# Reading a nanobody's interface with a DUF493 protein

The starting design is a 125-residue nanobody that, as modelled, has no settled way of sitting on its target, a bacterial DUF493 domain-containing protein. However plausible they seem, the structures and binding effects described here are all predicted, not measured.

Target sequence: MIVLNGCRQKIEMSYPCSWVYKIIGREQEELRAAVAEVVQARECLVSLANSSSGGKYLCLDVELVVVSTEDREGQYLALKGHPAVVMVL

Starting nanobody: QVQLVESGGGLVQAGGSLRLSCAASGFTFSNYGFAWFRRAPGKEREFVAAISSSGRLTYYADSVKGRFTISRDHAKNTVSLQMNSLRPEDTAVYYCAAKLLRISFEIDEEYMDYWGQGTRVTVSA

This is the structural model for those sequences.
């Protein structure tokens, strides 16, 4: 990645690639069910991230192969739109 | 009956390498994702690495990234963990675990369907 002074540079992505979404929610089993509902037939890895001990929220790492910017952004929006998902990082 | 049998553990000096193997039998190997976990003396078991059923997705604990490599061999029904640049804190009993995949591979300990008996790795200073 190159950042030029005074210019914005588009981040170059080499697809297909592995991508990790960090999914924030309040209840672990609801959040895992939300991921399963949104991701459906796509192969993915789901794990509980070592998130804060602050207590109200938890974070899941959801890793899957994305094939284009459109695919990556579409998956982001689908996850963000689920009621059990508070935030996608 | 389903069996996961780990092997390849032993004593190694810090900075050395070791390759663990997990032989799987009693189920259709290609329908399962696999993970390695470890338990150090006096500690809770922790996640090390995972590999999806297709082998296309892998995930590593931060503490082992760049040093450990998980792989699977569908012809031999085995999963391996190549451990390089070993440190004394890598000393633990290492467990192979398997999960039947339907949609997502839930790689946290409580979601695993089958467990091996473990193999001991000791890394001396």
């Amino acid at each position: 990645m190159i950042v030029l002074n005074g210019c914005r540079q588009k981040i170059e992505m080499s697809y297909p690639c592995s991508w990790v979404y960090k999914i924030i929610g309040r209840e672990q089993e609801e959040l895992r069910a939300a991921v399963a509902e949104v991701v459906q037939a796509r192969e993915c890895l789901v794990s509980l991230a070592n998130s804060s001990s602050g207590g109200k929220y938890l974070c899941l790492d959801v890793e899957l192969v994305v094939v284009s910017t459109e695919d990556r952004e579409g998956q982001y929006l689908a996850l963000k739109g689920h009621p059990a998902v508070v935030m996608v990082l | 009956q389903v069996q996961l049998v780990e092997s390849g553990g032993g004593l190694v000096q810090a900075g050395g390498s070791l390759r663990l193997s997990c032989a799987a039998s009693g189920f259709t190997f290609s329908n399962y994702g696999f993970a390695w976990f470890r338990r150090a003396p006096g500690k809770e078991r922790e996640f090390v690495a995972a590999i999806s059923s297709s082998g296309r997705l892998t995930y590593y604990a931060d503490s082992v990234k760049g040093r450990f490599t998980i792989s699977r061999d569908h012809a031999k029904n085995t999963v391996s963990l190549q451990m390089n640049s070993l440190r004394p804190e890598d000393t633990a009993v290492y467990y192979c675990a398997a999960k039947l995949l339907r949609i997502s591979f839930e790689i946290d300990e409580e979601y695993m369907d089958y467990w091996g008996q473990g193999t001991r790795v000791t890394v001396s200073a």

Residues are numbered sequentially along each chain, not by an antibody scheme. Each trial mutates the baseline, the best nanobody so far, and is compared with it.

## Trial 1: I107->V and E110->P

What happens when I107->V shortens a side chain in the CDR3 loop and E110->P puts a proline nearby?

Prediction: The variant is expected to be a stronger binder and becomes the baseline. A defined pose appears, with V107 resting against target L45 and S47 and forming a backbone hydrogen bond with target V46. P110 makes no lasting contact, though it may stiffen the loop. Neither mutation can be credited alone.

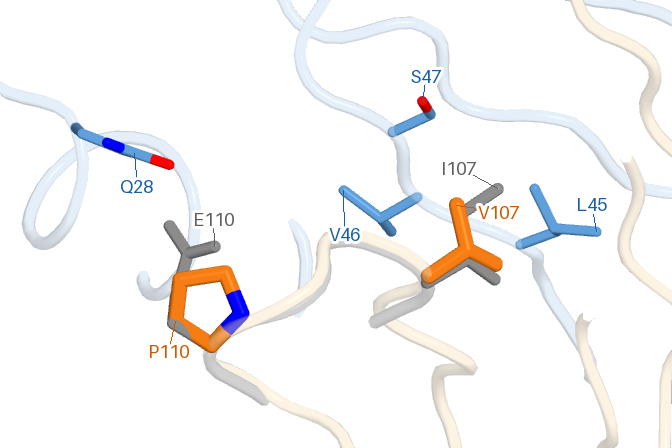
I107->V and E110->P, with old side chains in gray, new ones in orange, and target Q28, L45, V46 and S47 in blue. Throughout, dashed lines are the polar contacts of just the one model drawn; a bond that most other predictions lack is treated as absent in the text.

## Trial 2: K99->L

How does K99->L, trading a charge in CDR3 for a hydrophobic group, affect binding?

Prediction: A weaker binder is expected, so K99 stays. The lysine has no persistent contact with the target, yet the pose becomes uncertain without it. The contacts do not explain why.

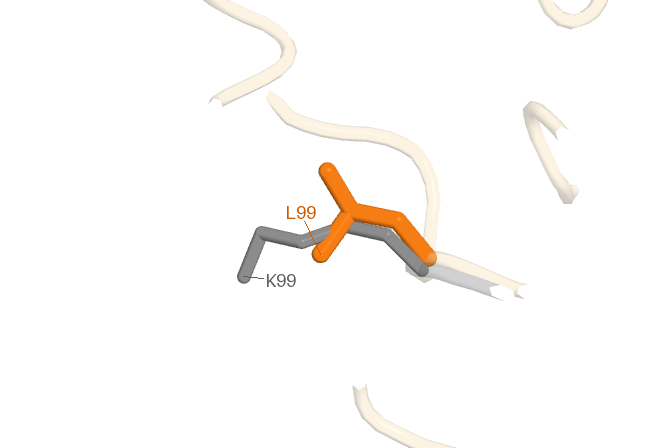
K99->L, with no target residue near enough to draw.

## Trial 3: D108->P

What does another CDR3 proline, from D108->P, do?

Prediction: This design is expected to be a much weaker binder. D108 forms a salt bridge with target R32, lies against target S47 and L48, and hydrogen-bonds to the L48 backbone. Proline has neither a charge nor a backbone NH, which may be why no reliable pose remains.

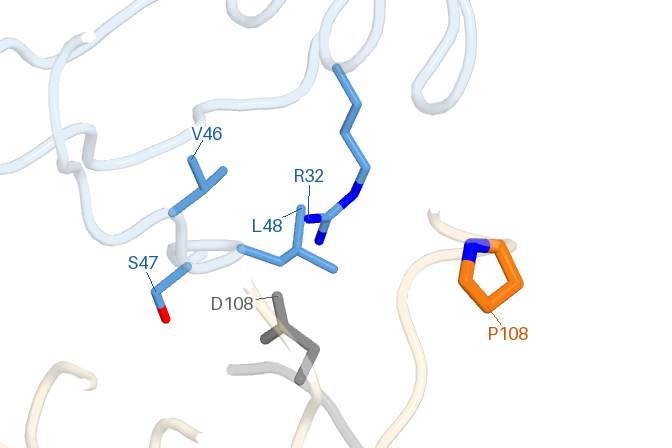
D108->P laid onto the earlier design's pose, beside target R32, V46, S47 and L48.

## Trial 4: Y111->N

What follows when Y111->N replaces a CDR3 aromatic ring with a small amide?

Prediction: The expected result is a far weaker binder. Y111 hydrogen-bonds to E29 and R32 on the target's helix and leans against R32. Asparagine is probably too short to do both jobs, and the variant has no clear placement.

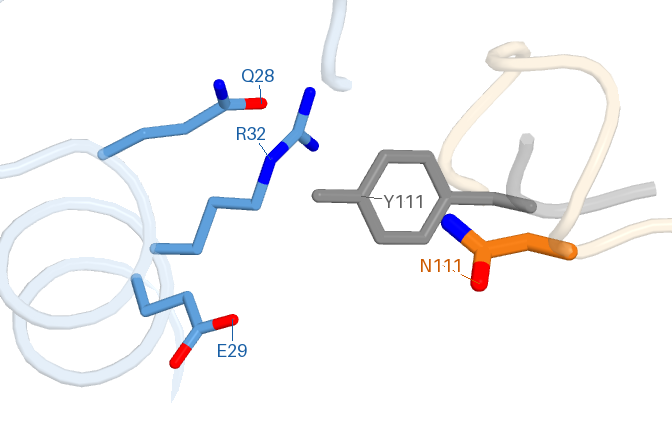
Y111->N near target Q28, E29 and R32.

## Trial 5: S104->I

How does the design fare when S104->I makes a small, polar CDR3 residue hydrophobic?

Prediction: It is expected to be a stronger binder, and I104 is carried forward. Serine only grazes target C44 and V46, whereas isoleucine nestles against both and reaches target V35, A36 and V39. Covering this nonpolar patch between helix and strand likely helps. Binder I103 also gains a backbone hydrogen bond with target C44, while binder S52 and S54 lose contacts with target E43.

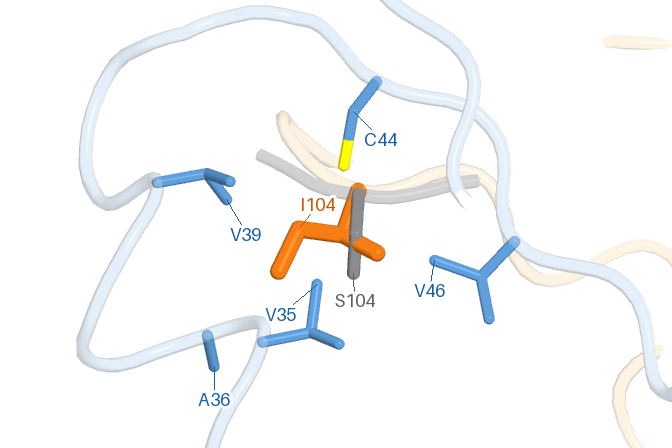
S104->I among target V35, A36, V39, C44 and V46.

## Trial 6: I104->L

Does it matter that I104->L moves the side chain's branch point?

Prediction: Leucine is expected to make a much stronger binder and joins the baseline. It keeps target V35, A36, C44 and V46 but loses V39. Binder I103 shifts from target A41 to A36 and gives up its backbone bond with C44. Leucine's shape may fit better, but the contacts alone do not explain so large a gain.

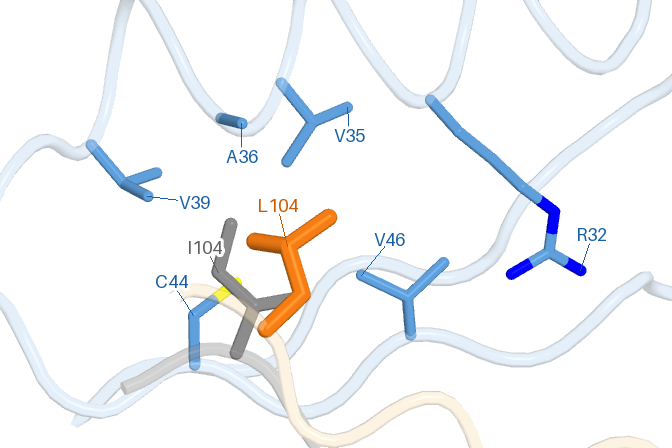
I104->L with target R32, V35, A36, V39, C44 and V46.

## Trial 7: Y111->D

What if Y111->D introduces a negative charge?

Prediction: A much weaker binder is expected. Aspartate could in principle pair with target R32, but no dependable pose emerges. It probably cannot replace the tyrosine's packing on that arginine, and it may repel target E29, the tyrosine's other partner.

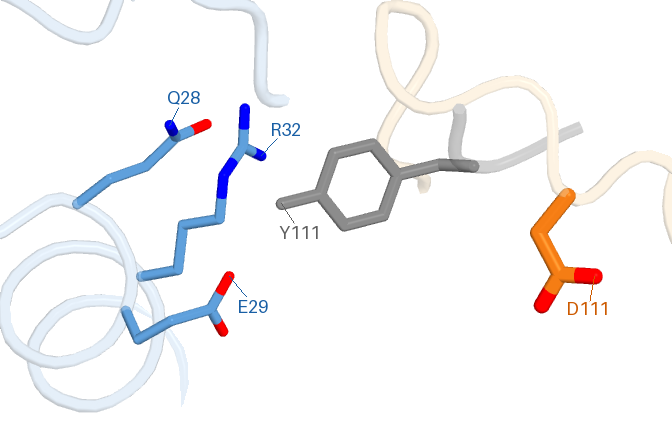
Y111->D beside target Q28, E29 and R32.

## Trial 8: E106->Y and D108->L

What comes of swapping two CDR3 acids for bulkier, neutral residues through E106->Y and D108->L?

Prediction: Together they are expected to give a far weaker binder. Both acids form salt bridges with target R32, and without them the nanobody has no settled position. Lost charge pairing is a likely cause, though each mutation's share is unknown.

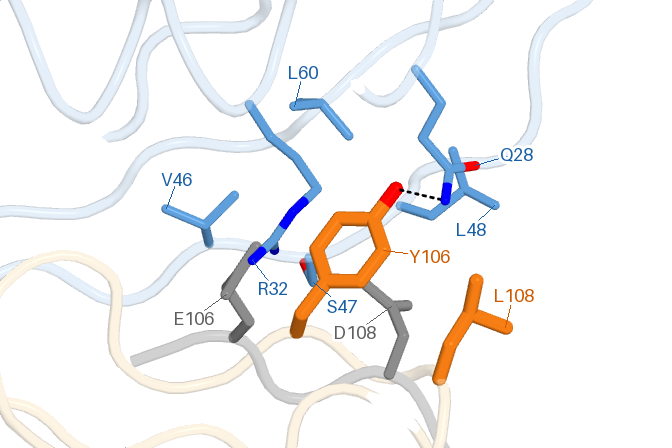
E106->Y and D108->L with target Q28, R32, V46, S47, L48 and L60.

## Trial 9: L104->R

How does a long, positive side chain from L104->R perform?

Prediction: With arginine, the nanobody is expected to be a much weaker binder. R104 still touches target A36, C44 and V46 but loses V35, while binder I103 moves back from target A36 to A41 and C44. The nonpolar patch probably accommodates a charge poorly.

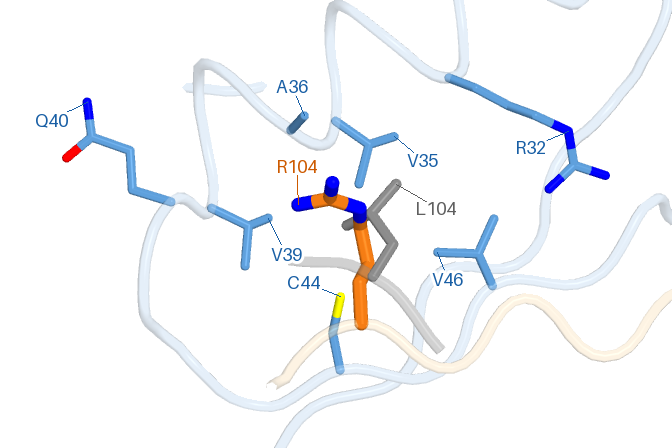
L104->R amid target residues including V35, A36, C44 and V46.

## Trial 10: Y111->N

Does Y111->N behave differently now that the baseline carries L104?

Prediction: Once again, a far weaker binder is expected. The tyrosine's links to target E29 and R32 are removed and the pose becomes uncertain, suggesting that packing at binder position 104 cannot compensate.

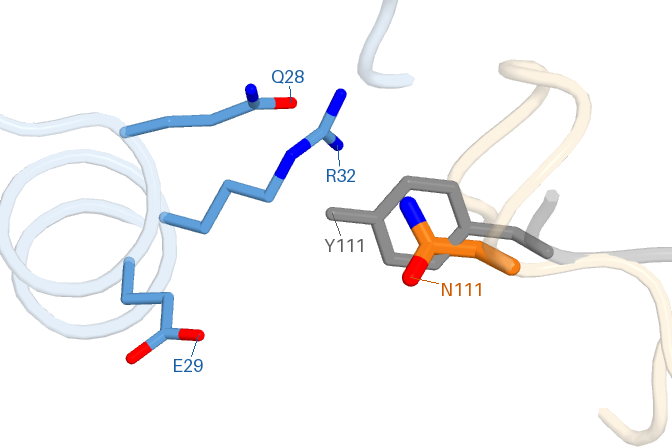
Y111->N alongside target Q28, E29 and R32.

## Trial 11: D108->Y

What is the effect of an aromatic ring from D108->Y?

Prediction: This variant is expected to be a much weaker binder, and it finds no convincing pose. Tyrosine cannot reproduce the salt bridge with target R32 and may crowd target S47 and L48, where aspartate fits.

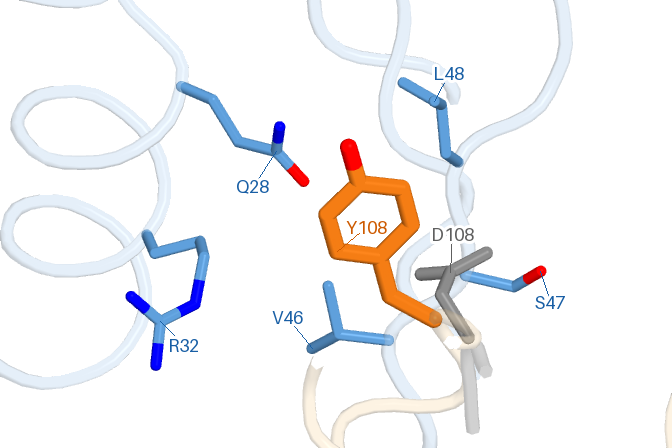
D108->Y near target Q28, R32, V46, S47 and L48.

## Trial 12: L57->Q

In CDR2, what happens when L57->Q brings in a polar group of similar size?

Prediction: Glutamine is expected to yield a far weaker binder. L57 lies across two target segments, touching E43, C44 and L45 on one and E63, L64 and V65 on the other. An amide is costlier to bury, which could explain why the variant's placement is unresolved.

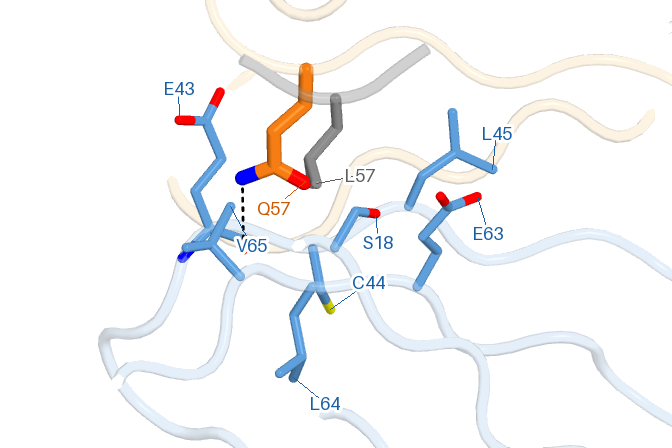
L57->Q with target S18, E43, C44, L45, E63, L64 and V65.

## Trial 13: S53->T and L104->I

Where does S53->T in CDR2 lead when combined with L104->I?

Prediction: The pair is expected to produce a much weaker binder. Serine and threonine alike only brush target E43. I104 regains target V39, and binder I103 leaves target A36 for A41, R42 and a backbone bond with C44. Trial 6 suggests that losing leucine is the main cost, but S53->T is not tested alone.

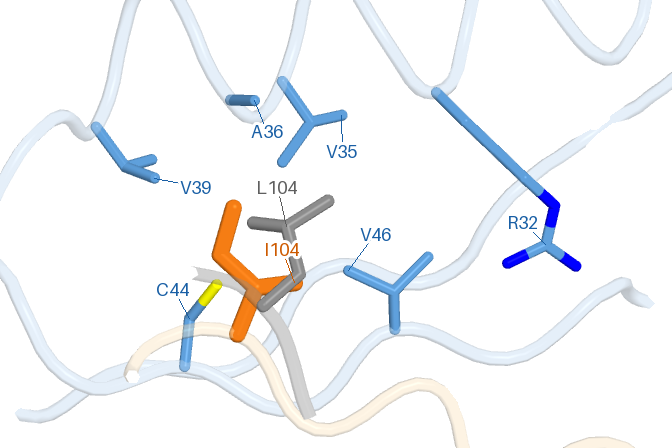
L104->I beside target R32, V35, A36, V39, C44 and V46.

## Trial 14: L104->R and E106->N

What if L104->R and E106->N together make CDR3 more positive?

Prediction: The expectation is a far weaker binder. R104 hydrogen-bonds to the backbone of target Q40 but loses target V35 and V46. N106 holds target R32 by a hydrogen bond instead of a salt bridge, and among other shifts, binder Y59 loses target L45. Arginine alone is unfavorable in trial 9, so the asparagine's contribution is unclear.

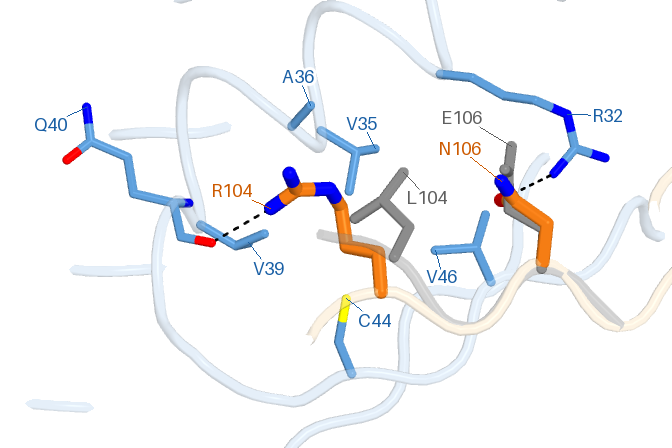
L104->R and E106->N with target residues including R32, V35, Q40 and V46.

## Trial 15: L101->A

What does trimming a CDR3 side chain with L101->A do?

Prediction: The nanobody is expected to be a stronger binder and becomes the baseline. Neither residue touches the target steadily. Binder I103 trades target A36 for A41 and a backbone bond with C44, while binder L104 loses target V35 and V46. The same I103 shift occurs in unfavorable variants, so these contacts leave the gain unexplained.

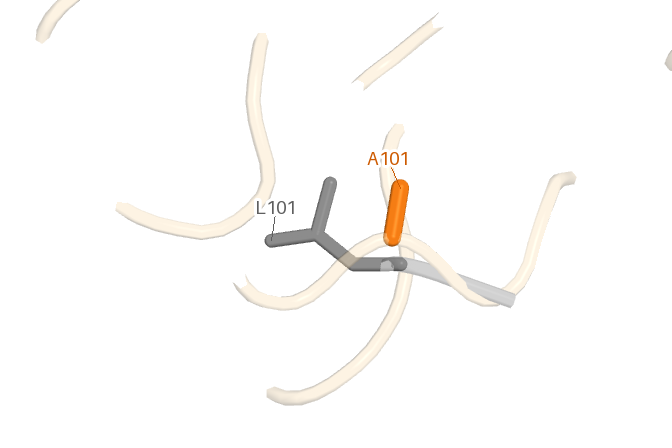
L101->A, with no target residue close enough to show.

## Trial 16: Y111->E

How does Y111->E, an acid with more reach than aspartate, fare?

Prediction: It is expected to be a much weaker binder, so Y111 stays. Glutamate makes no lasting target contact where tyrosine engages target E29 and R32. Extra length apparently does not substitute for the ring and its hydroxyl.

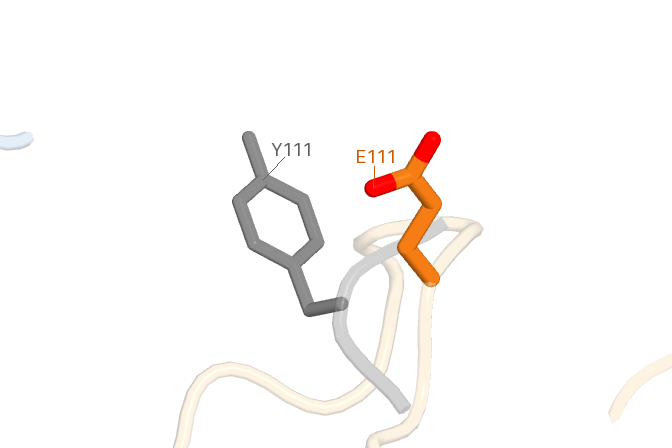
Y111->E, with the old binder laid onto the new pose and no target residue near enough to draw.

## The final design and what the target favors

The best design is that of trial 15, carrying L101->A, S104->L, I107->V and E110->P. It has a confidently modelled interface and is expected to be a much stronger binder than the start.

Final nanobody: QVQLVESGGGLVQAGGSLRLSCAASGFTFSNYGFAWFRRAPGKEREFVAAISSSGRLTYYADSVKGRFTISRDHAKNTVSLQMNSLRPEDTAVYYCAAKLARILFEVDEPYMDYWGQGTRVTVSA

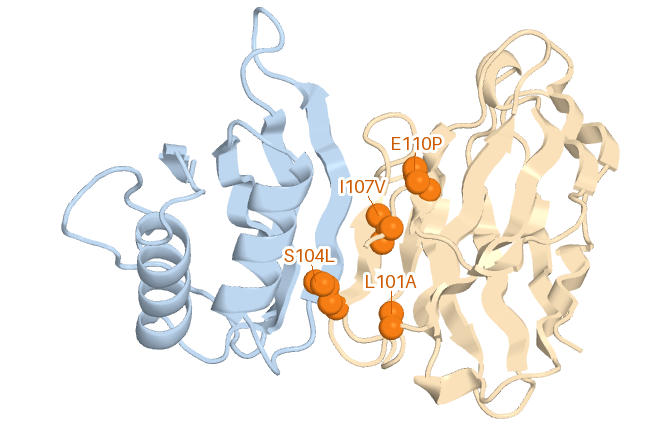
The whole final complex, with the target in pale blue, the binder in pale orange and side chains that differ from the start as orange spheres.

The predictions favor a CDR3 that pairs with the target's strand, using backbone hydrogen bonds from binder I103, F105 and V107 to target C44 and V46. Around target R32, they favor aspartate at binder position 108 and tyrosine at 111, joined by E106, which is never mutated alone. In CDR2, hydrophobic L57 covers the target's strands, while S52 and S54 hydrogen-bond to target E43 and Y59 to target D61.

At binder position 104, the predictions prefer a nonpolar side chain, with leucine the best of those tried. They also favor K99, A101 and the pairing of V107 with P110, although only V107 among these steadily touches the target. They argue against arginine at 104, glutamine at 57, removing the acid at 108, and replacing the ring at 111 with a smaller polar or acidic group.